Sixteen Interface Residues of a Minibinder Against a Rieske Domain-Containing Protein

Target, a Rieske domain-containing protein from Chloroflexota: MTIDVPPVPAPFPAGLAAPGSETGAWTSLLDVEALAPGAMCRVSRGELDLLLAWTDAGIVVTDDRCPHMSAPLSIGMLAGCVVACPLHEGRFDLCSGDPVRMPTTGGLDPDGVYHPTWSPSGGDPKVDPPGKKAEARRLTRVRRIRFYPVRIVAGSTRGNGARGVIEARLPTPAG
Starting design, a 77-residue minibinder: NKEELRKKMEELKKKLKEVKKRSSEEDKLKIKQRIEIIRDHLERLDSEGFTEEDEKIAELFVLDIEDYVEELKKKVQ

Modelled complex:
């Protein structure tokens, strides 16, 4: 199922810019034609691994890191604006940056509110024996997704009104 | 502590490859994804921007994969 959304930047979530990105250099990441509507891919620049996603709200660029345990989101699933992490059933909204379903292992949401473990089947969730492991899971914090500013620029003259090139503002390397 | 994480992740990757041979097709896909995620974490251990928080997350990930390996071993026995 493919939604025909034009190749435009999605609205930028207020307050969720990746550190240093708003003053960084515009960097070409990918020709729009290399990314289908409803699809995701990873593009790496230096030490940054970036997620490019063509959501129902337009194109977003984020870190390719699940805000739970840093699994690459690009190998998960995208439906509309919602990306599913491959590890623990977590669901995150790429249009707002918020979790919309906490991981099965529970933990603290971005506001510090605790969510218990749960099972997708509705049965008894996995229960860790008391100890350091159980404590670590209970205190794991799910973060909000961070975003890089995006623009679509003209590719070549042969592509007038065509797809363009996805660019993002990336932070200047430390140093 | 990074060196210990690297050793654990390499060991877990090997354990996952071994148990994959006896696993169902559905589990093979999940195992393949976990191996890819381990490989991704290993690359980040060497990055200059690897922080103390990244290390804590990697430690939690190692615990998670250890549990998964034990679950798989039980499932194929």
């Amino acid at each position: 199922m493919t939604i025909d959304v034009p190749p435009v930047p999605a609205p930028f979530p207020a307050g969720l810019a990746a550190p240093g990105s708003e003053t960084g250099a515009w960097t070409s990441l990918l020709d729009v034609e290399a990314l289908a509507p409803g699809a995701m891919c990873r593009v790496s620049r230096g030490e940054l691994d970036l997620l490019l996603a063509w959501t129902d709200a337009g194109i977003v660029v984020t870190d390719d890191r699940c805000p739970h345990m840093s699994a690459p989101l690009s190998i998960g699933m995208l439906a509309g604006c919602v990306v599913a992490c491959p590890l623990h059933e977590g669901r995150f909204d790429l249009c707002s940056g918020d979790p919309v379903r906490m991981p099965t292992t529970g933990g603290l949401d971005p506001d510090g509110v605790y969510h218990p473990t749960w099972s997708p089947s509705g049965g008894d969730p996995k229960v860790d024996p008391p100890g350091k492991k159980a404590e670590a899971r209970r205190l794991t914090r799910v973060r909000r997704i961070r975003f890089y500013p995006v623009r679509i620029v003209a590719g070549s003259t042969r592509g007038n009104g065509a797809r363009g090139v996805i660019e993002a503002r990336l932070p200047t390397p430390a140093g | 502590n990074k060196e210990e994480l690297r050793k654990k992740m390499e060991e877990l990757k090997k354990k996952l490859k071994e148990v994959k041979k006896r696993s169902s097709e559905e589990d093979k896909l999940k195992i393949k994804q976990r191996i890819e995620i381990i490989r991704d974490h290993l690359e980040r251990l060497d990055s200059e921007g690897f922080t103390e928080e990244d290390e804590k997350i990697a430690e939690l990930f190692v615990l998670d994969i250890e549990d998964y390996v034990e679950e798989l071993k039980k499932k194929v026995q």

The structures and binding effects reported here are plausible, but all are computed and none has been measured.

1. Round 1 took the starting design as the working design and combined Q33V/D67E. The binder's Gln33, on helix 2, made a side-chain hydrogen bond to the backbone of the target's Ile75. Asp67, on helix 3, formed salt bridges with the target's Lys133 and Arg137, close to Asp128. The double mutant was inferior by the score. Mutations were carried forward only when the score was superior, so neither was kept. Glu67 held both salt bridges and added one to Lys126, whereas Val33 only grazed Ile75 and Pro86. Valine's side chain cannot hydrogen-bond, which may account for the loss, though the pair was not separated.

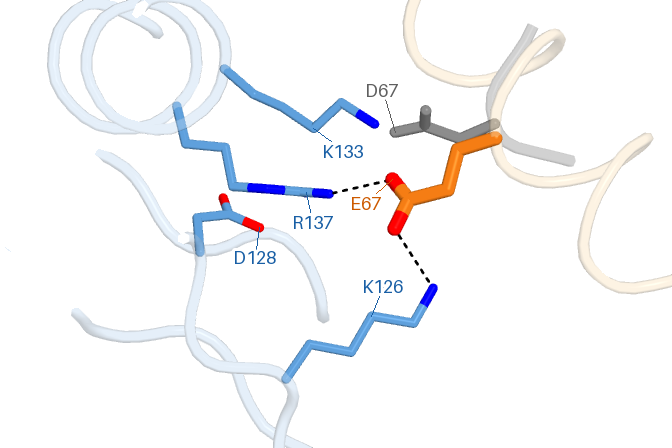
Close-up of D67E, with the old side chain in gray, the new one in orange and the target's Lys126, Asp128, Lys133 and Arg137 in blue. Each close-up shows one of several predicted models, with close polar atoms joined by dashes; a bond that most other predictions lack is treated as absent in the text.

2. Round 2 introduced R44E/L63F. On helix 2, the binder's Arg44 lay against the target's Arg65 despite their like charges; on helix 3, Leu63 rested on Lys133. Predicted binding was greatly reduced, and the working design stood. Yet Glu44 gained a salt bridge with Arg65, and Phe63 still covered Lys133. These contacts do not explain the result, and nothing here shows which mutation was responsible.

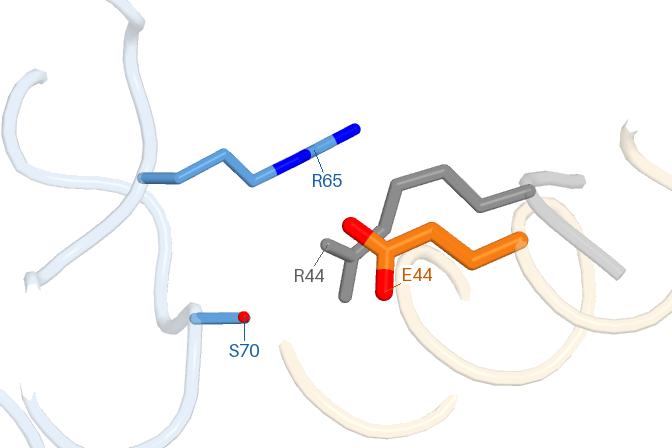
Close-up of R44E beside the target's Arg65 and Ser70.

3. Round 3 paired D40S/R44M, both on helix 2. The binder's Asp40 made salt bridges with the target's Arg42 and Arg65, sat near the like-charged Asp49 and touched Pro72; Arg44 lay along Arg65. Predicted binding was essentially unchanged, and the mutations were not carried forward. Ser40 kept only the Pro72 contact, while Met44 reached both Arg65 and Ser70. The binder's Glu43 and Asp54 formed new salt bridges with Arg42 and Arg65, which may have offset those lost with Asp40.

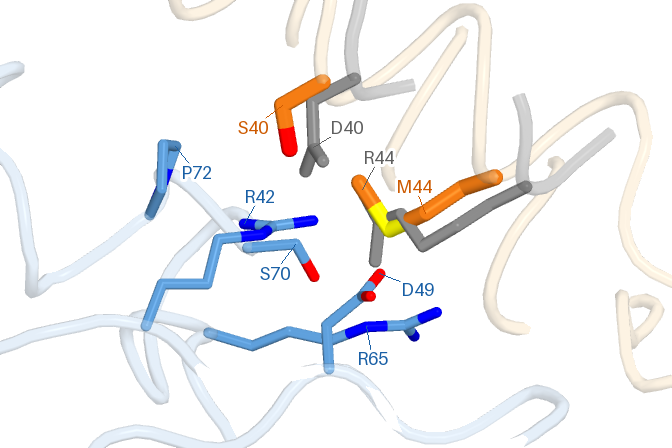
Close-up of D40S and R44M with the target's Arg42, Asp49, Arg65, Ser70 and Pro72.

4. Round 4 tested R44A/L60F. Arg44 still lay on the target's Arg65, and Leu60, on helix 3, filled a site formed by Met69, Ala136 and Thr140. The model made this version much less likely to bind. Phe60 kept those three contacts and added Leu139, but Ala44 hardly reached Arg65, and Gln33 lost its hydrogen bond to Ile75. Alanine is probably too short to replace arginine here, although the larger Phe60 could also have contributed.

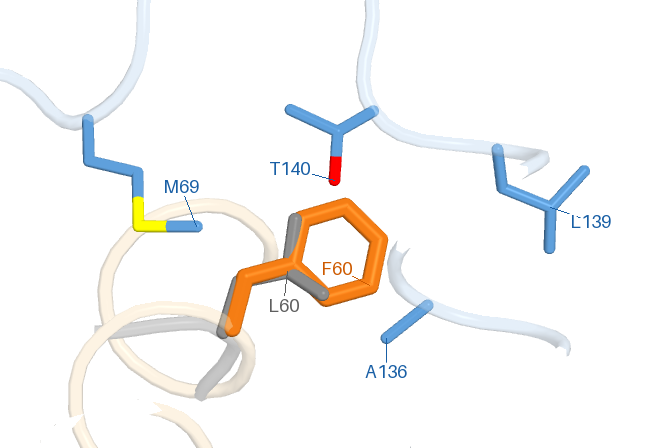
Close-up of L60F among the target's Met69, Ala136, Leu139 and Thr140.

5. Round 5 brought in D40Y/L63Y. Asp40 supplied the salt bridges to the target's Arg42 and Arg65, and Leu63 covered Lys133. The result was far inferior by the score. Tyr40 lay against Arg42, Asp49 and Pro72, and Tyr63 stayed on Lys133. Nearby, however, Arg44 lost its contact with Arg65, and the backbones of Glu48 and Gly49 lost their hydrogen bonds to the target's Glu47. Tyrosine's bulk at position 40 may have disturbed these neighbors, but L63Y was not tested apart from it.

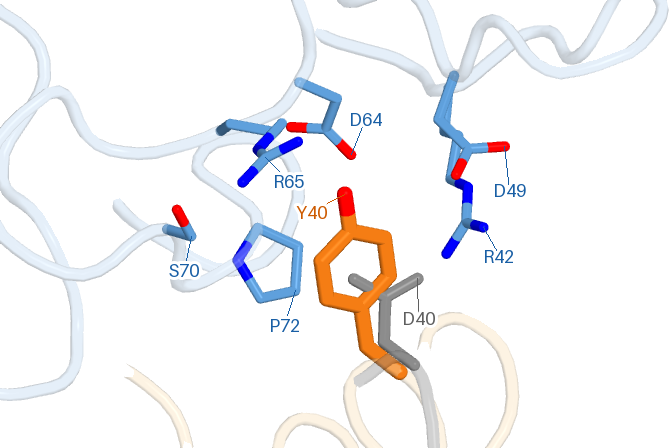
Close-up of D40Y with the target's Arg42, Asp49, Asp64, Arg65, Ser70 and Pro72.

6. Round 6 joined R34L/L60Y. The binder's Arg34, on helix 2, made side-chain hydrogen bonds to the backbone of the target's Pro86 and Leu87 and also covered Leu87. Leu60 occupied the Met69, Ala136 and Thr140 site. Predicted binding fell sharply. Leu34 had only a slight contact with Leu87, and Tyr60 no longer reached Thr140. Lys30 and Tyr68 of the binder picked up hydrogen bonds to the backbone of Pro86 and Leu87, but apparently without making up the difference. Leucine's inability to hydrogen-bond is a likely part of the cause.

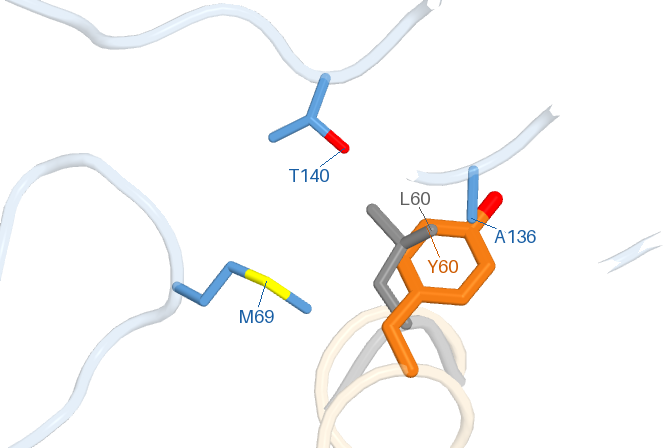
Close-up of L60Y with the target's Met69, Ala136 and Thr140.

7. Round 7 combined R34I/I57W. Arg34 had the same backbone hydrogen bonds as before, and Ile57, on helix 3, sat on the target's Met69. By the model, the new version was less likely to bind. Ile34 had no lasting contact with the target, and Trp57 met Met69 and Thr140 only weakly. Lys30 again bonded to the backbone of Pro86 and Leu87. Tryptophan may simply be too large for the space isoleucine had filled, but the loss of Arg34 is an equally open explanation.

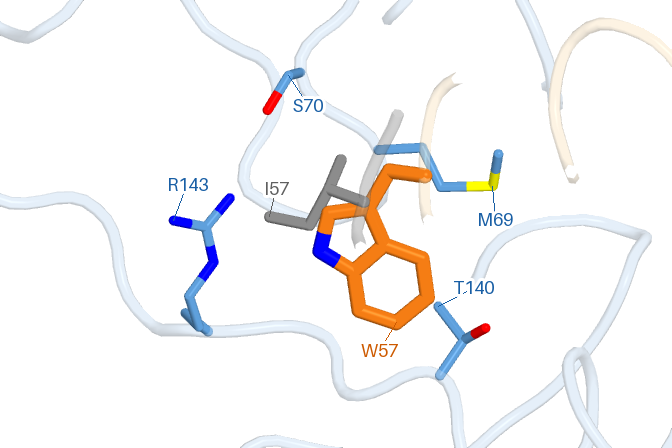
Close-up of I57W near the target's Met69, Ser70, Thr140 and Arg143.

8. Round 8 made E36S/I57V. On helix 2, the binder's Glu36 lay against the target's Ile75, while Ile57 covered Met69. The pair scored as inferior, and the working design was unchanged. Ser36 lost touch with the target, whereas Val57 still met Met69. Serine's shorter side chain probably gave up the Ile75 contact, though valine's smaller surface may also have mattered.

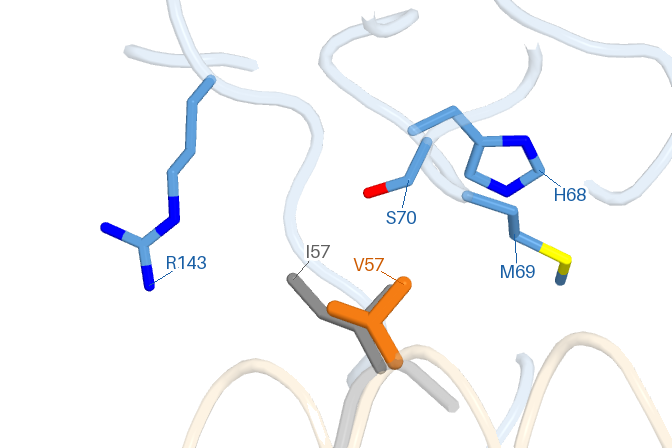
Close-up of I57V near the target's His68, Met69, Ser70 and Arg143.

9. Round 9 placed tyrosine at two sites, R34Y/E48Y. Arg34 bonded to the backbone of the target's Pro86 and Leu87; Glu48, in the loop between helices 2 and 3, made a backbone hydrogen bond to the target's Glu47, close to that residue's like charge. Predicted binding was much reduced. Tyr48 kept the backbone bond and settled against Glu47. Tyr34 still covered Leu87 but made neither of arginine's hydrogen bonds, which suggests that covering Leu87 alone was not enough.

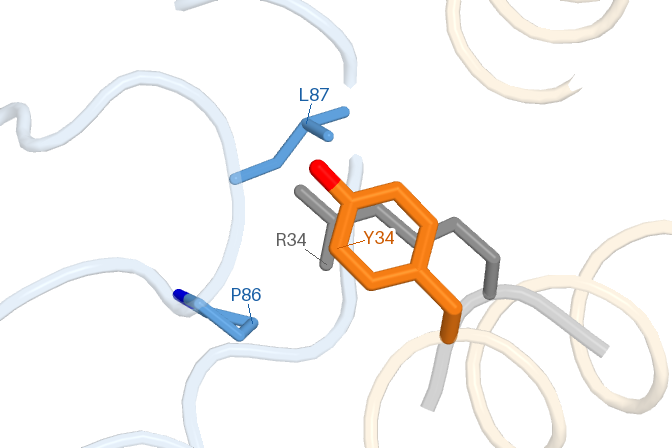
Close-up of R34Y with the target's Pro86 and Leu87.

10. Round 10 used R34Y/L60I. The working design had Arg34 bonded to the Pro86 and Leu87 backbone and Leu60 set among the target's Met69, Ala136 and Thr140. The model rated the change far less likely to bind. Tyr34 again covered Leu87 without the hydrogen bonds, and Ile60 lost Thr140. Farther along helix 3, Asp64 no longer lay against His88, and Asp67 lost its salt bridge with Arg137. The missing Arg34 bonds are a plausible cause, but L60I could have contributed.

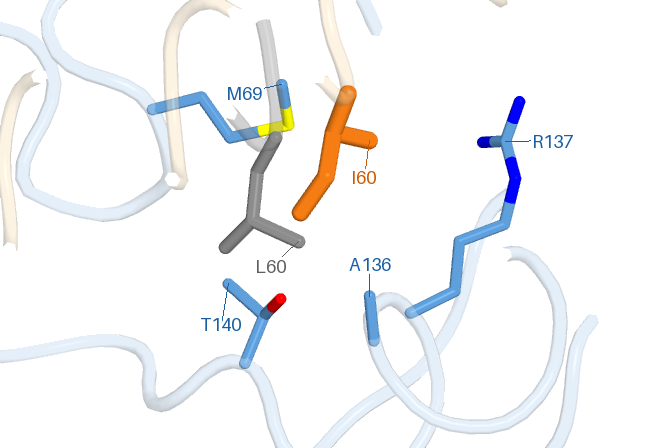
Close-up of L60I with the target's Met69, Ala136, Arg137 and Thr140.

11. Round 11 set R44E beside I57T. Arg44 rested on the target's Arg65, and Ile57 on Met69. The combination was far inferior by the score. Glu44 formed a salt bridge with Arg65 but also came near the like-charged Asp49; Thr57 kept its contact with Met69. Threonine is more polar than isoleucine and may suit Met69 less well, but the contacts do not settle which mutation did the harm.

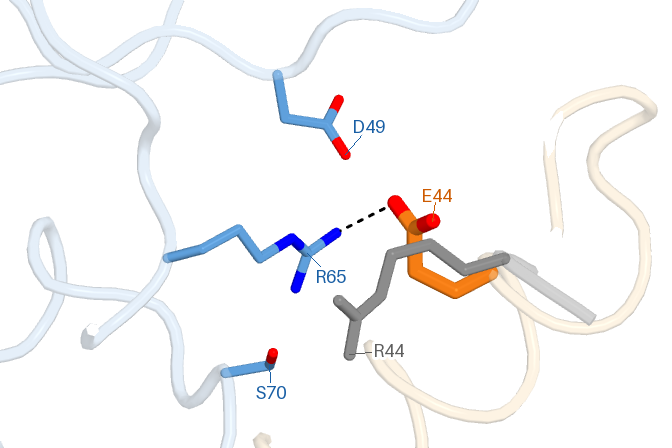
Close-up of R44E with the target's Asp49, Arg65 and Ser70.

12. Round 12 combined G49H/D64V. Gly49, in the loop, made a backbone hydrogen bond to the target's Glu47. Asp64, on helix 3, made a side-chain hydrogen bond to His88. Predicted binding dropped by a large margin. His49 touched Glu47 but lost the backbone bond, although the binder's Ser47 gained a hydrogen bond to the same residue. Val64 lay against Met69 and His88, and as a nonpolar residue it could not replace aspartate's hydrogen bond, a likely contributor to the loss.

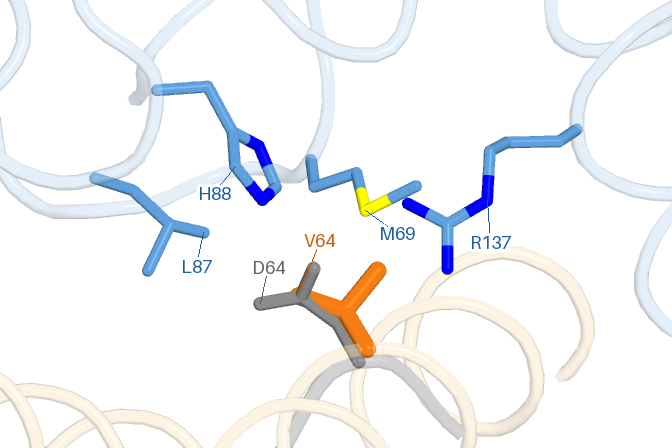
Close-up of D64V with the target's Met69, Leu87, His88 and Arg137.

13. Round 13 tried R44I/I57P. Arg44 covered the target's Arg65, and Ile57 covered Met69. The model judged the result much less likely to bind. Ile44 stayed on Arg65, but Pro57 lost Met69 and only brushed Ser70. Hydrogen bonds from Gln33 and Gly49 disappeared, as did Asp40's salt bridge with Arg65. Proline fits poorly inside a helix, so it may have disturbed helix 3, though R44I cannot be cleared.

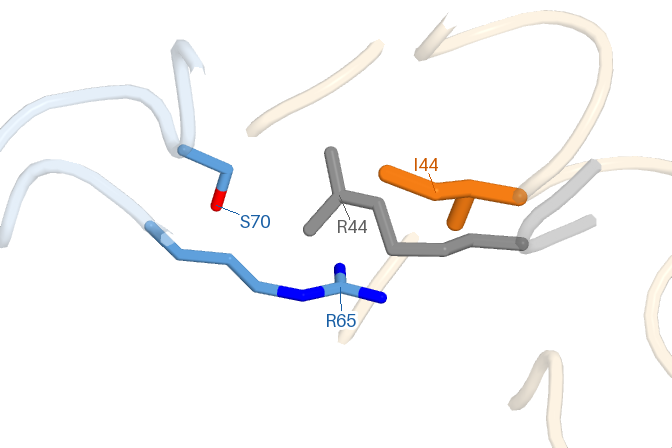
Close-up of R44I with the target's Arg65 and Ser70.

14. Round 14 paired I37G/D67E. Ile37, on helix 2, nestled among the target's Ala71, Pro72, Ile75 and Leu87, while Asp67 bridged Lys133 and Arg137. Predicted binding was greatly reduced, and the model could no longer place the binder on the target with confidence, so no new contacts can be read. Glycine has no side chain to fill Ile37's site, which probably mattered, but the two mutations were not separated.

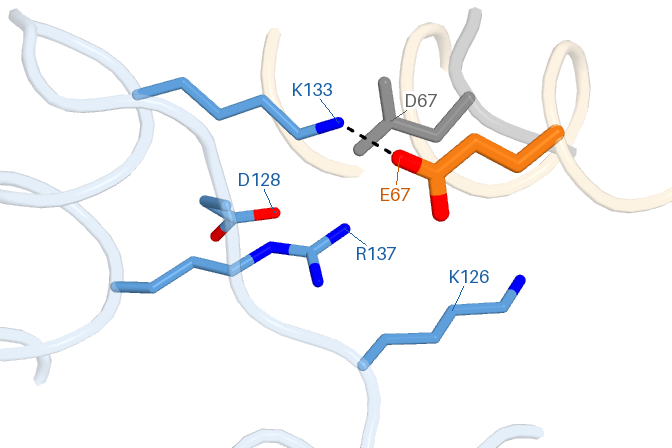
Close-up of D67E with the target's Lys126, Asp128, Lys133 and Arg137.

15. Round 15 altered the loop with S47E/G49S. The binder's Ser47 made only slight contact with the target's Glu47, to which Gly49 gave a backbone hydrogen bond. This version was superior by the score, and both mutations were carried forward. Ser49 kept the backbone bond and added a side-chain hydrogen bond to the target's Glu47, a likely source of the gain. The binder's new Glu47 lay against the target's Glu47 but also near Asp49, with like charges on all three, so its own contribution is unclear.

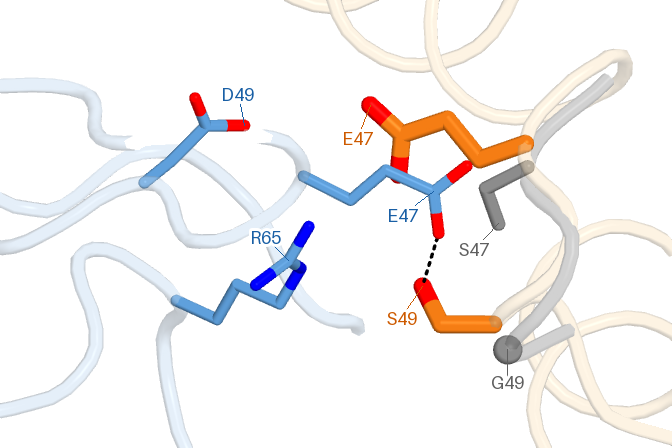
Close-up of S47E and G49S with the target's Glu47, Asp49 and Arg65.

16. Round 16 added D40T/L45A to the updated working design, both on helix 2. Asp40 now had a salt bridge only with the target's Arg42, sat near Asp49 and touched Pro72; Leu45 had no lasting contact with the target. Predicted binding improved again, and both mutations were kept. Thr40 held onto Pro72, and Gln33 newly covered Ile75 and Pro86, but Ile37 lost those same two residues and His41 lost a hydrogen bond to the Met69 backbone. Removing a negative charge near Asp49 may have helped. Ala45 still did not touch the target, so any effect it had was indirect.

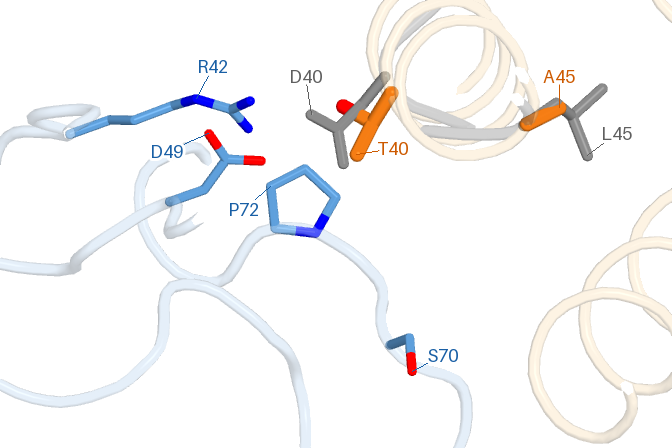
Close-up of D40T and L45A with the target's Arg42, Asp49, Ser70 and Pro72.

The best design overall was therefore the one from round 16, carrying D40T, L45A, S47E and G49S. Its predicted binding was far better than that of the starting design.

Best design: NKEELRKKMEELKKKLKEVKKRSSEEDKLKIKQRIEIIRTHLERADEESFTEEDEKIAELFVLDIEDYVEELKKKVQ

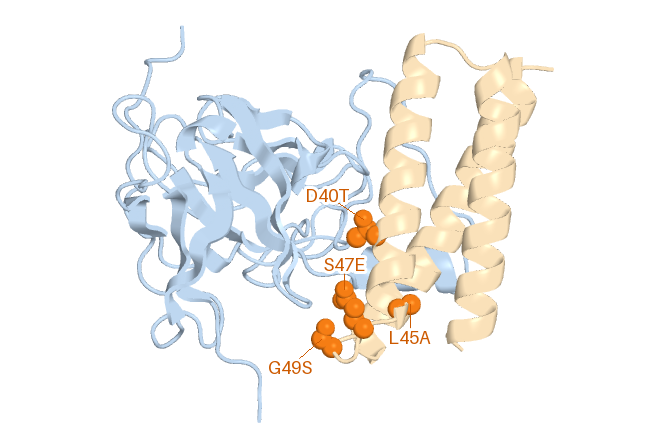
The whole complex, with the target in pale blue, the binder in pale orange and the side chains that differ from the start as orange spheres.

For this target, the predictions favor a helix 2 that presents Gln33 and Arg34 to the backbone of Ile75, Pro86 and Leu87. Every replacement of Arg34 (leucine, isoleucine or tyrosine) came in a losing pair and lost its hydrogen bonds. Ile37 supplies a nonpolar side chain among Ala71, Pro72 and Leu87, and glycine there is best avoided. Position 40 seems to accept a small polar residue against Pro72, but tyrosine appeared only in a far weaker pair. At 44, a long side chain looks safest: arginine served throughout and methionine held even, while glutamate, alanine and isoleucine all fell in far weaker pairs.

On helix 3, Ile57 and Leu60 meet Met69, and none of their tested replacements appeared in a winning design. Proline at 57 is an especially poor prospect. Acidic residues at 64 and 67 suit His88, Lys133 and Arg137; glutamate at 67 kept its salt bridges in one round, but was never tested alone. In the loop, a small residue at 49 that preserves the backbone hydrogen bond to the target's Glu47 is favored, with serine adding a second bond. Because most mutations were tested in pairs, these preferences are best treated as leads to test one at a time.